A glutaredoxin offers a binder an awkward mixture of chemistry. Around its redox-active cysteines, exposed nonpolar side chains lie beside charged groups and loops whose backbone can form hydrogen bonds, so a partner must cover the greasy surface without leaving polar atoms unsatisfied. Here the target is a glutaredoxin from Alphaproteobacteria, and the binder is a nanobody of 124 residues.

The target sequence is: MKKILIYSSEICPYCIAAKKLFKQYNLKFEEKNIDNNLDLKNEMIKLASGRQTVPQIFFDDLHIGGYDDLCRFSEDVNLKDFIYEK

The starting nanobody is: QVQLVESGGGLVQAGGSLRLSCAASGFTFSSSDMGWYRQAPGKQRELVAAITSRGTTVYGDSVKGRFTISRGNAKNTVYLQMNSLSVEDTAVYYCARLRTEGSSFYVDPGGVYWGQGTQVTVSS

The predicted pose of the binder on its target:
């Protein structure tokens, strides 16, 4: 089972949308809120190849991207099957 | 320069309805994502609803099903219809222009441009 990580901000509507999608599929995720946390923001930017926006979503070491990238990924791939496939 | 002017706030009895409007200028409204946020006394500012330039909507958990965000691109205006109001909805409501690229939100200072806010007070 792959680990889901999301970098987020409290006021970001697309972070809320991404988390809601994971909850709809009953997928557990870890959240790193970057609000007022420069170390976490810099961590996100490094792992996301310079992207400074939220959300940034990872399945294990795979960088999915933001909410629109997650939606495109889930159109082509059954998200639950992908996460649970080992 | 970006200007956001909220209107339609006021006093309303619990169970009632209220419609907020936000007139926008100083940017290309039709290509911008917009939102409504609120801040109650002693609480942090929270998302109420957002609407993308293409019309896709996102709602905060506390207002799901009771509030509707919409936009009139011809009038450069974003709206919030609030139904079934309760005392817990009492807050200052802020119109916001979201600095986005697709569904990617910029967190840096200046990631949100805030309006001045309009008070909504719900009496029991």
């Amino acid at each position: 089972m792959k680990k889901i990580l999301i970098y987020s901000s409290e006021i970001c509507p697309y972070c809320i949308a991404a988390k809601k999608l994971f909850k709809q599929y009953n997928l557990k995720f870890e959240e790193k809120n970057i609000d007022n946390n420069l170390d976490l923001k810099n961590e996100m930017i490094k792992l996301a190849s310079g992207r400074q926006t939220v959300p940034q979503i990872f399945f294990d070491d795979l960088h999915i991207g933001g909410y629109d990238d997650l939606c495109r990924f889930s159109e082509d791939v059954n998200l639950k099957d992908f996460i649970y496939e080992k | 320069q970006v200007q956001l002017v909220e209107s339609g706030g006021g006093l309303v009895q619990a169970g009632g309805s209220l419609r907020l409007s936000c007139a926008a200028s100083g940017f290309t409204f039709s290509s911008s994502d917009m939102g409504w946020y609120r801040q109650a006394p002693g609480k942090q500012r929270e998302l109420v609803a957002a609407i993308t330039s293409r019309g896709t909507t996102v709602y905060g958990d506390s207002v799901k099903g009771r509030f509707t965000i919409s936009r009139g691109n011809a009038k450069n205006t974003v709206y919030l219809q609030m139904n079934s109001l309760s005392v817990e909805d009492t807050a200052v409501y802020y119109c916001a222009r979201l600095r986005t690229e697709g569904s990617s939100f910029y967190v840096d200072p200046g990631g949100v441009y805030w309006g001045q806010g309009t008070q909504v007070t719900v009496s029991s």

All structures are predicted, and each outcome comes from comparing modelled interfaces, with nothing measured. Residues are numbered sequentially along each chain, without an antibody numbering scheme.

In the starting model, the nanobody's framework, CDR1 and CDR2 gather around the target's Ile11, Pro13 and Tyr14. CDR3 shares this patch and extends to the target loop bearing Thr53 and Val54 and the helix bearing Tyr67 and Asp68. Each trial modifies the incumbent, the best design so far, and only favored replacements are carried forward.

In the first trial, S104I in CDR3 is disfavored by the calculation. Isoleucine rests against the target's Thr53 just as serine does, so the added hydrocarbon finds no new partner. Its branched side chain may restrict the loop unhelpfully.

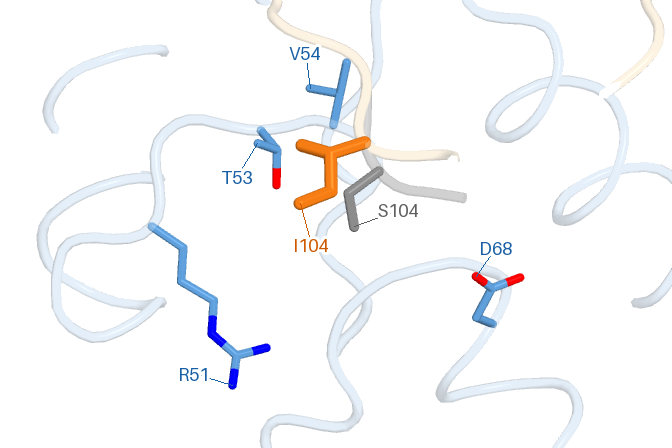
S104I is shown with the old side chain in gray, the new one in orange, and target Arg51, Thr53, Val54 and Asp68 in blue. Each close-up shows one of several predicted models, with close polar atoms joined by dashes; only those that persist from model to model count as bonds in the text.

The calculation favors Y106P, which enters the incumbent. Tyrosine lies against the target's Thr53, whereas proline only grazes Gln52 and Thr53, and contacts along the target's Tyr14 helix rearrange. Since direct packing at position 106 weakens, the benefit may come from the way proline shapes CDR3.

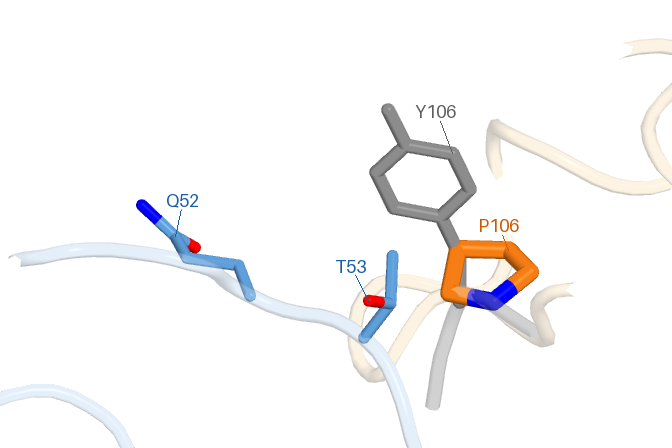
Y106P is shown beside target Gln52 and Thr53.

F105V, made next to that proline, is disfavored. Phenylalanine covers the target's Ile11, Cys12, Pro13 and Val54, while valine reaches only Cys12 and Tyr14, although the backbone hydrogen bond with Val54 survives. In this version of the loop, the lost coverage apparently goes uncompensated.

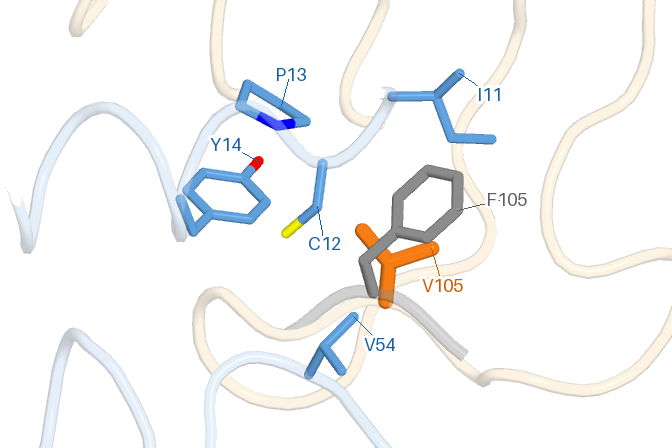
F105V is shown among target Ile11, Cys12, Pro13, Tyr14 and Val54.

S103N is also disfavored by the calculation. The binder's Ser103 touches the target's Tyr14 and hydrogen-bonds to Asp68 through both backbone and side chain. Asparagine preserves these interactions and adds packing against Asp68, so its own contacts do not explain the result.

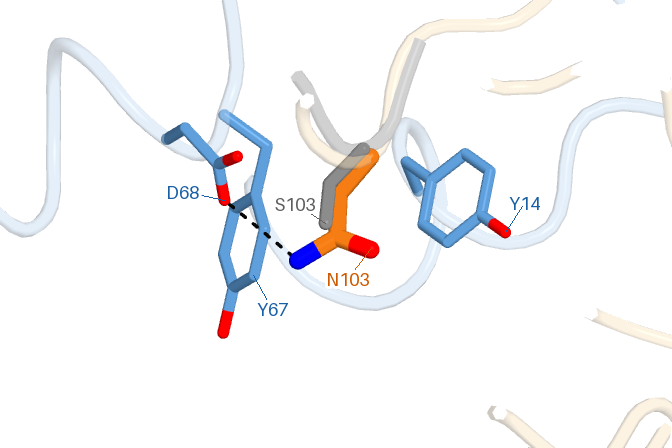
S103N is shown with target Tyr14, Tyr67 and Asp68.

The paired replacement T56F/P106F is disfavored. Position 56, in CDR2, has no steady contact with the target as either residue. Phe106 restores an aromatic ring against the target's Thr53, while the binder's Val107 loses touch with target Lys41. The trial cannot assign the cost to either replacement.

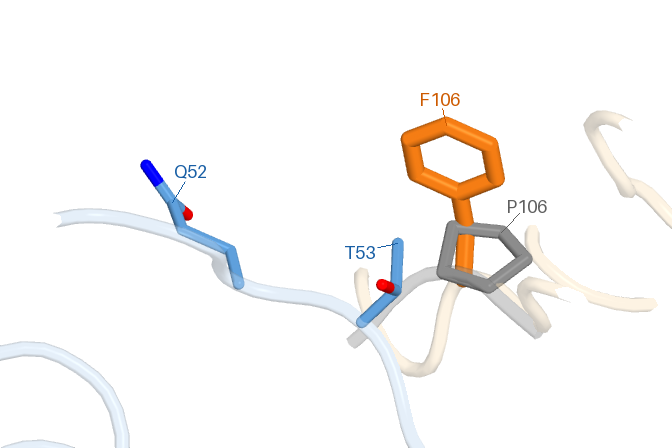
The P106F replacement of T56F/P106F is shown near target Gln52 and Thr53.

The calculation disfavors S103I. Isoleucine lies against the target's Tyr14, Tyr67 and Asp68 but gives up serine's hydrogen bonds to Asp68. A larger, nonpolar group beside a carboxylate is plausibly a poor exchange, even with a salt bridge gained between binder Asp108 and target Lys41.

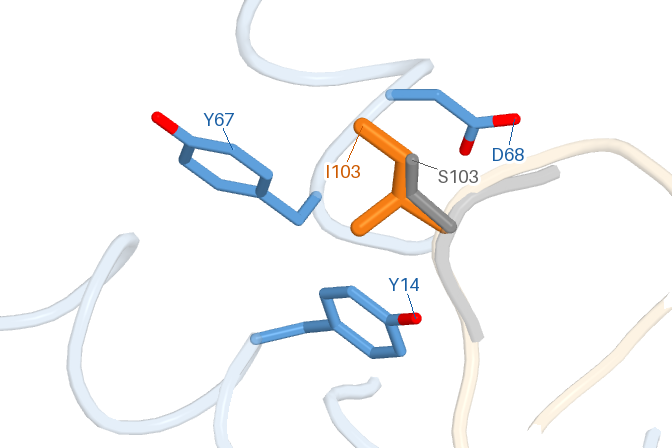
S103I is shown against target Tyr14, Tyr67 and Asp68.

P106I is disfavored relative to the incumbent. Like proline, isoleucine only brushes the target's Gln52 and Thr53, but the binder's neighboring Phe105 loses contact with target Pro13, among other shifts. This suggests an effect on how the loop sits.

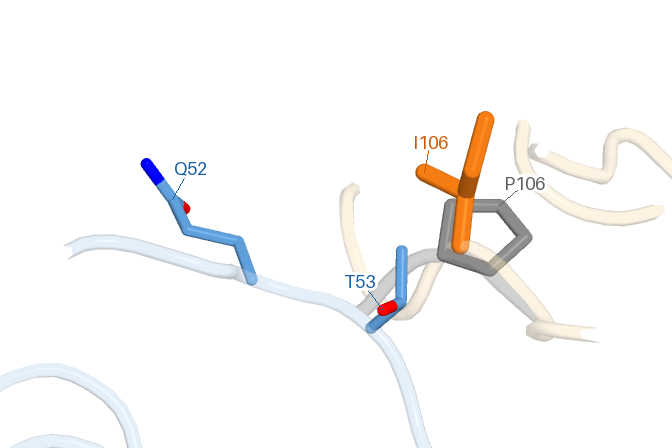
P106I is shown next to target Gln52 and Thr53.

With P106N, the calculation again favors the incumbent. Asparagine makes only glancing contact with the target's Thr53, and the backbone hydrogen bond between binder Val107 and target Gln52 disappears. Proline may help to hold this stretch in register, at least while position 104 is serine.

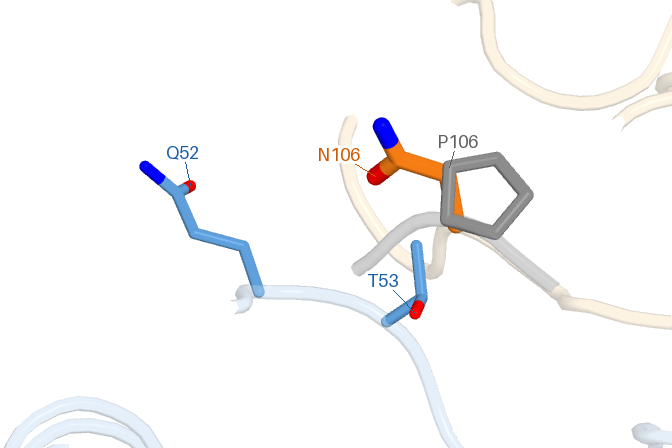
P106N is shown with target Gln52 and Thr53.

V107T is neither favored nor disfavored, and valine stays. Threonine keeps valine's contacts with the target's Ile34, Lys41, Gln52 and Thr53, reaches Val54, and adds hydrogen bonds to Lys41 and the Gln52 backbone. The side chains are similar in shape, and the new bonds may only repay the cost of taking a hydroxyl out of water.

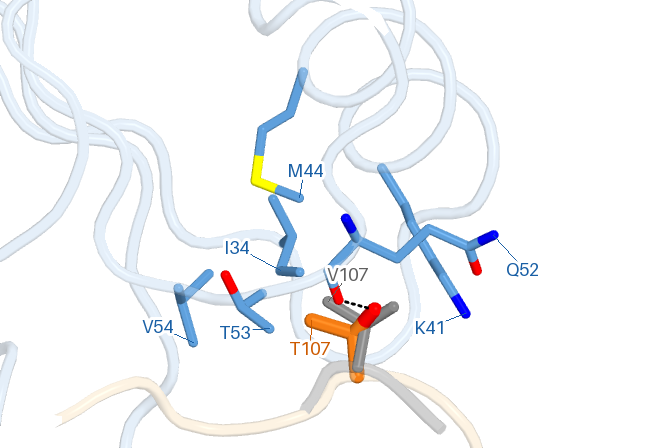
V107T is shown among target Ile34, Lys41, Met44, Gln52, Thr53 and Val54.

S104G/P106F is favored by the calculation, and both replacements join the incumbent. Glycine trades serine's packing against target Thr53 for light contact with Tyr14, Thr53 and Val54, while Phe106 settles against Thr53. Glycine's flexible backbone may let the loop accommodate the ring. However, the earlier pair containing Phe106 also altered position 56, so neither replacement is isolated.

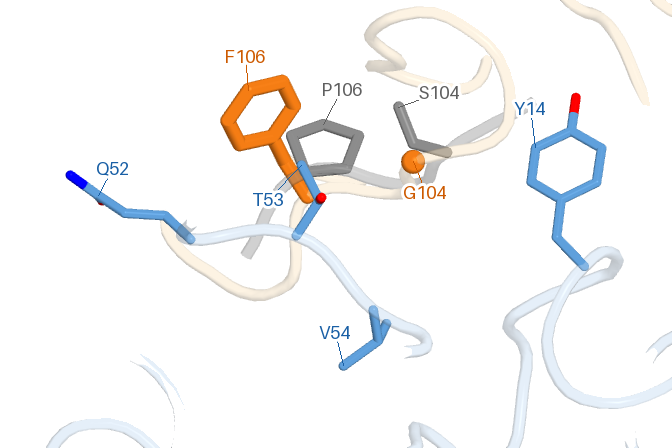
S104G/P106F is shown with target Tyr14, Gln52, Thr53 and Val54.

The calculation strongly disfavors S103W/V107N. The binding pose shifts, and Trp103 leaves serine's place beside target Tyr14 and Asp68 for Ile11, Cys12, Pro13 and Val54, the site that the binder's Phe105 occupies in the incumbent. Asn107 loses valine's contacts with target Ile34 and Val54 and finds no steady substitute. Either replacement, or both, could drive this rearrangement.

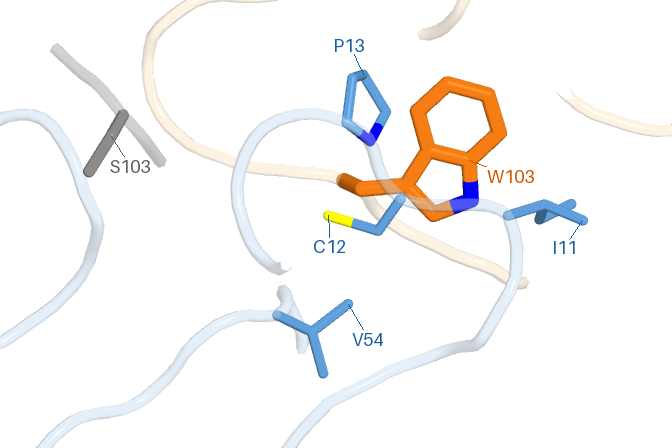
The S103W replacement of S103W/V107N is shown with target Ile11, Cys12, Pro13 and Val54, the old binder overlaid on the new pose.

In CDR2, A50L/V58Y is disfavored. Leucine extends alanine's contact with the target's Pro13 to Tyr14, but Tyr58 keeps only Ala17 from valine's contacts with Pro13, Tyr14 and Ala17. The binder's Thr52 also parts from Tyr14. Together, the larger side chains may fit less closely against this helix.

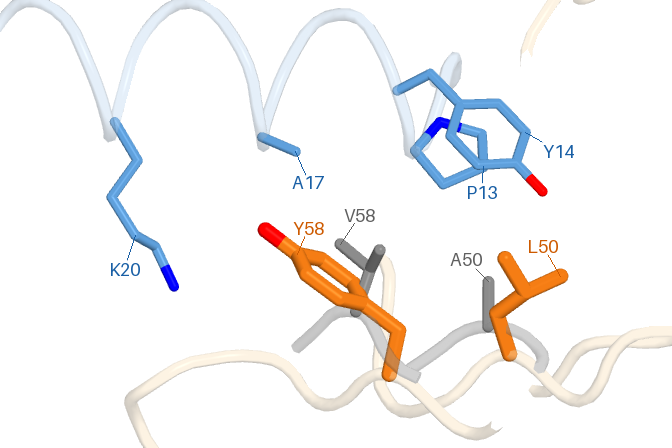
A50L/V58Y is shown along target Pro13, Tyr14, Ala17 and Lys20.

D33W, in CDR1, is disfavored by the calculation. Aspartate hydrogen-bonds to the target's Tyr14, whereas tryptophan simply leans against it. A polar partner for the tyrosine appears more useful here than added aromatic surface.

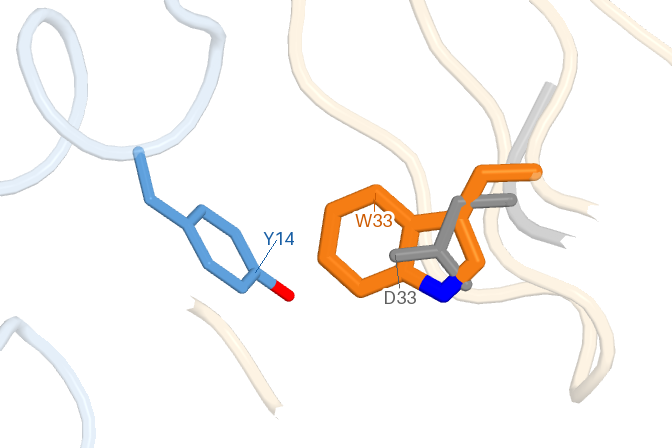
D33W is shown beside target Tyr14.

F105V, now tried between Gly104 and Phe106, is favored and is carried forward. As before, valine gives up packing against the target's Ile11 and Val54, touches Cys12 and Tyr14, and keeps the backbone bond with Val54. This time the binder's Phe106 gains contact with target Gln52, and its Val107 regains contact with target Lys41 and the backbone bond with Gln52. The smaller residue may let this loop seat more closely, a benefit unavailable to the proline loop, where Val107 already has those interactions.

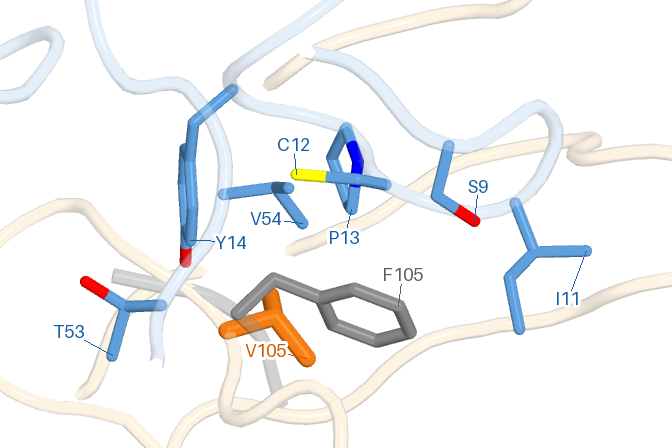
F105V is shown with target Ile11, Cys12, Pro13, Tyr14, Thr53 and Val54.

The calculation disfavors V105M. Methionine reaches the target's Ile11 in place of Tyr14 and retains Cys12, but the binder's Val107 loses its hold on target Lys41 and its backbone bond with Gln52. This supports the inference that, in the present loop, bulk at position 105 costs contacts farther along.

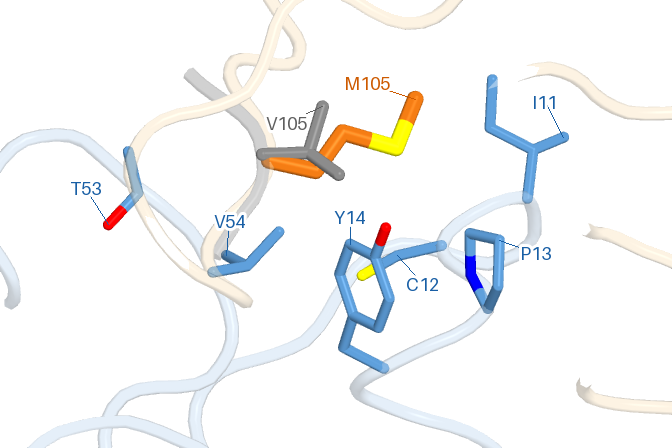
V105M is shown among target Ile11, Cys12, Pro13, Tyr14, Thr53 and Val54.

L98Y, near the base of CDR3, is disfavored. Both side chains touch the target's Pro13, and no other contact changes, leaving the outcome without an evident structural cause.

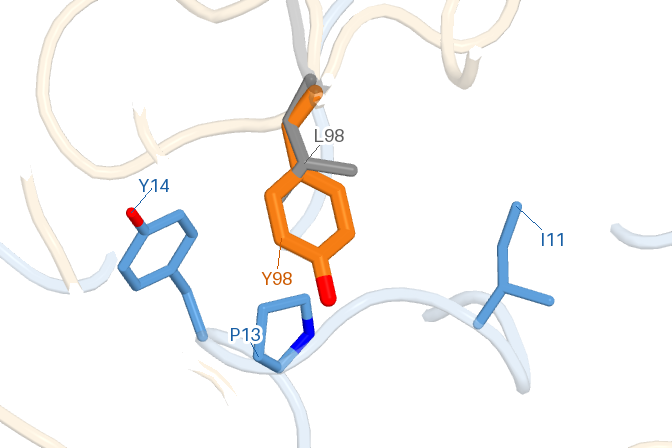
L98Y is shown near target Ile11, Pro13 and Tyr14.

The calculation is essentially indifferent to G104N, so glycine remains. Where glycine only skims the target, asparagine lies against Thr53, Val54 and Gly66 and hydrogen-bonds to Thr53 and the backbones of Pro55 and Tyr67. Desolvation may offset these gains. Glycine and asparagine also both tolerate backbone angles that are difficult for isoleucine, which could account for the pattern at this position.

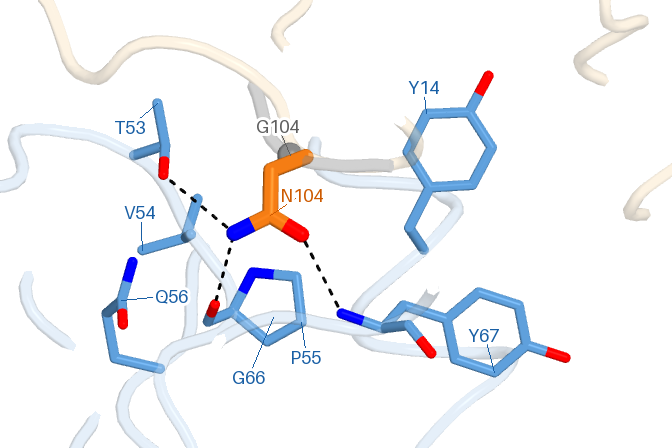
G104N is shown with target Thr53, Val54, Pro55, Gly66 and Tyr67.

S103I, repeated in the remodelled loop, is strongly disfavored. Serine and isoleucine both contact the target's Tyr14, Tyr67 and Asp68, so the contacts do not account for so large a penalty. Crowding is a possible cause, since every design with a larger residue here is disfavored.

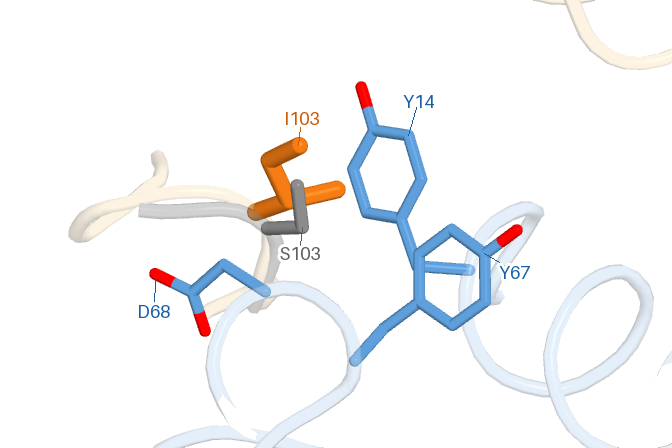
S103I is shown beside target Tyr14, Tyr67 and Asp68.

The best design overall carries S104G/F105V/Y106F. The calculation strongly favors it over the starting nanobody and predicts its interface with confidence.

Its sequence is: QVQLVESGGGLVQAGGSLRLSCAASGFTFSSSDMGWYRQAPGKQRELVAAITSRGTTVYGDSVKGRFTISRGNAKNTVYLQMNSLSVEDTAVYYCARLRTEGSGVFVDPGGVYWGQGTQVTVSS

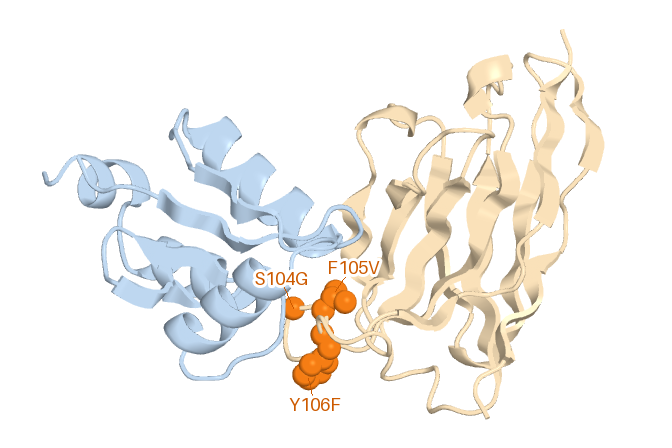
The whole final complex is shown with the target in pale blue, the binder in pale orange, and the S104G/F105V/Y106F positions as orange spheres.

Against this target, the predictions favor a CDR3 whose backbone pairs with the target's Val54 and Gln52 through binder positions 105 and 107. The preferred loop has a small serine at 103, glycine or asparagine at 104, a compact valine at 105, phenylalanine at 106, and valine or possibly threonine at 107, the latter tested only beside proline. These choices depend on one another: with serine at 104, proline is preferred at 106, and that loop prefers phenylalanine to valine at 105.

Elsewhere, the predictions favor keeping binder Asp33 as a hydrogen-bond partner for target Tyr14, and the modest aliphatic side chains of binder Ala50, Val58 and Leu98 around target Pro13. The model also places framework Tyr37 and Trp114 on target Ile11, and framework Asp61 in a salt bridge with target Lys20, though no trial varies them. The changes to avoid are enlarging position 103, adding bulk against the Pro13 and Tyr14 helix, and gaining a side-chain contact at the expense of the loop's backbone pairing.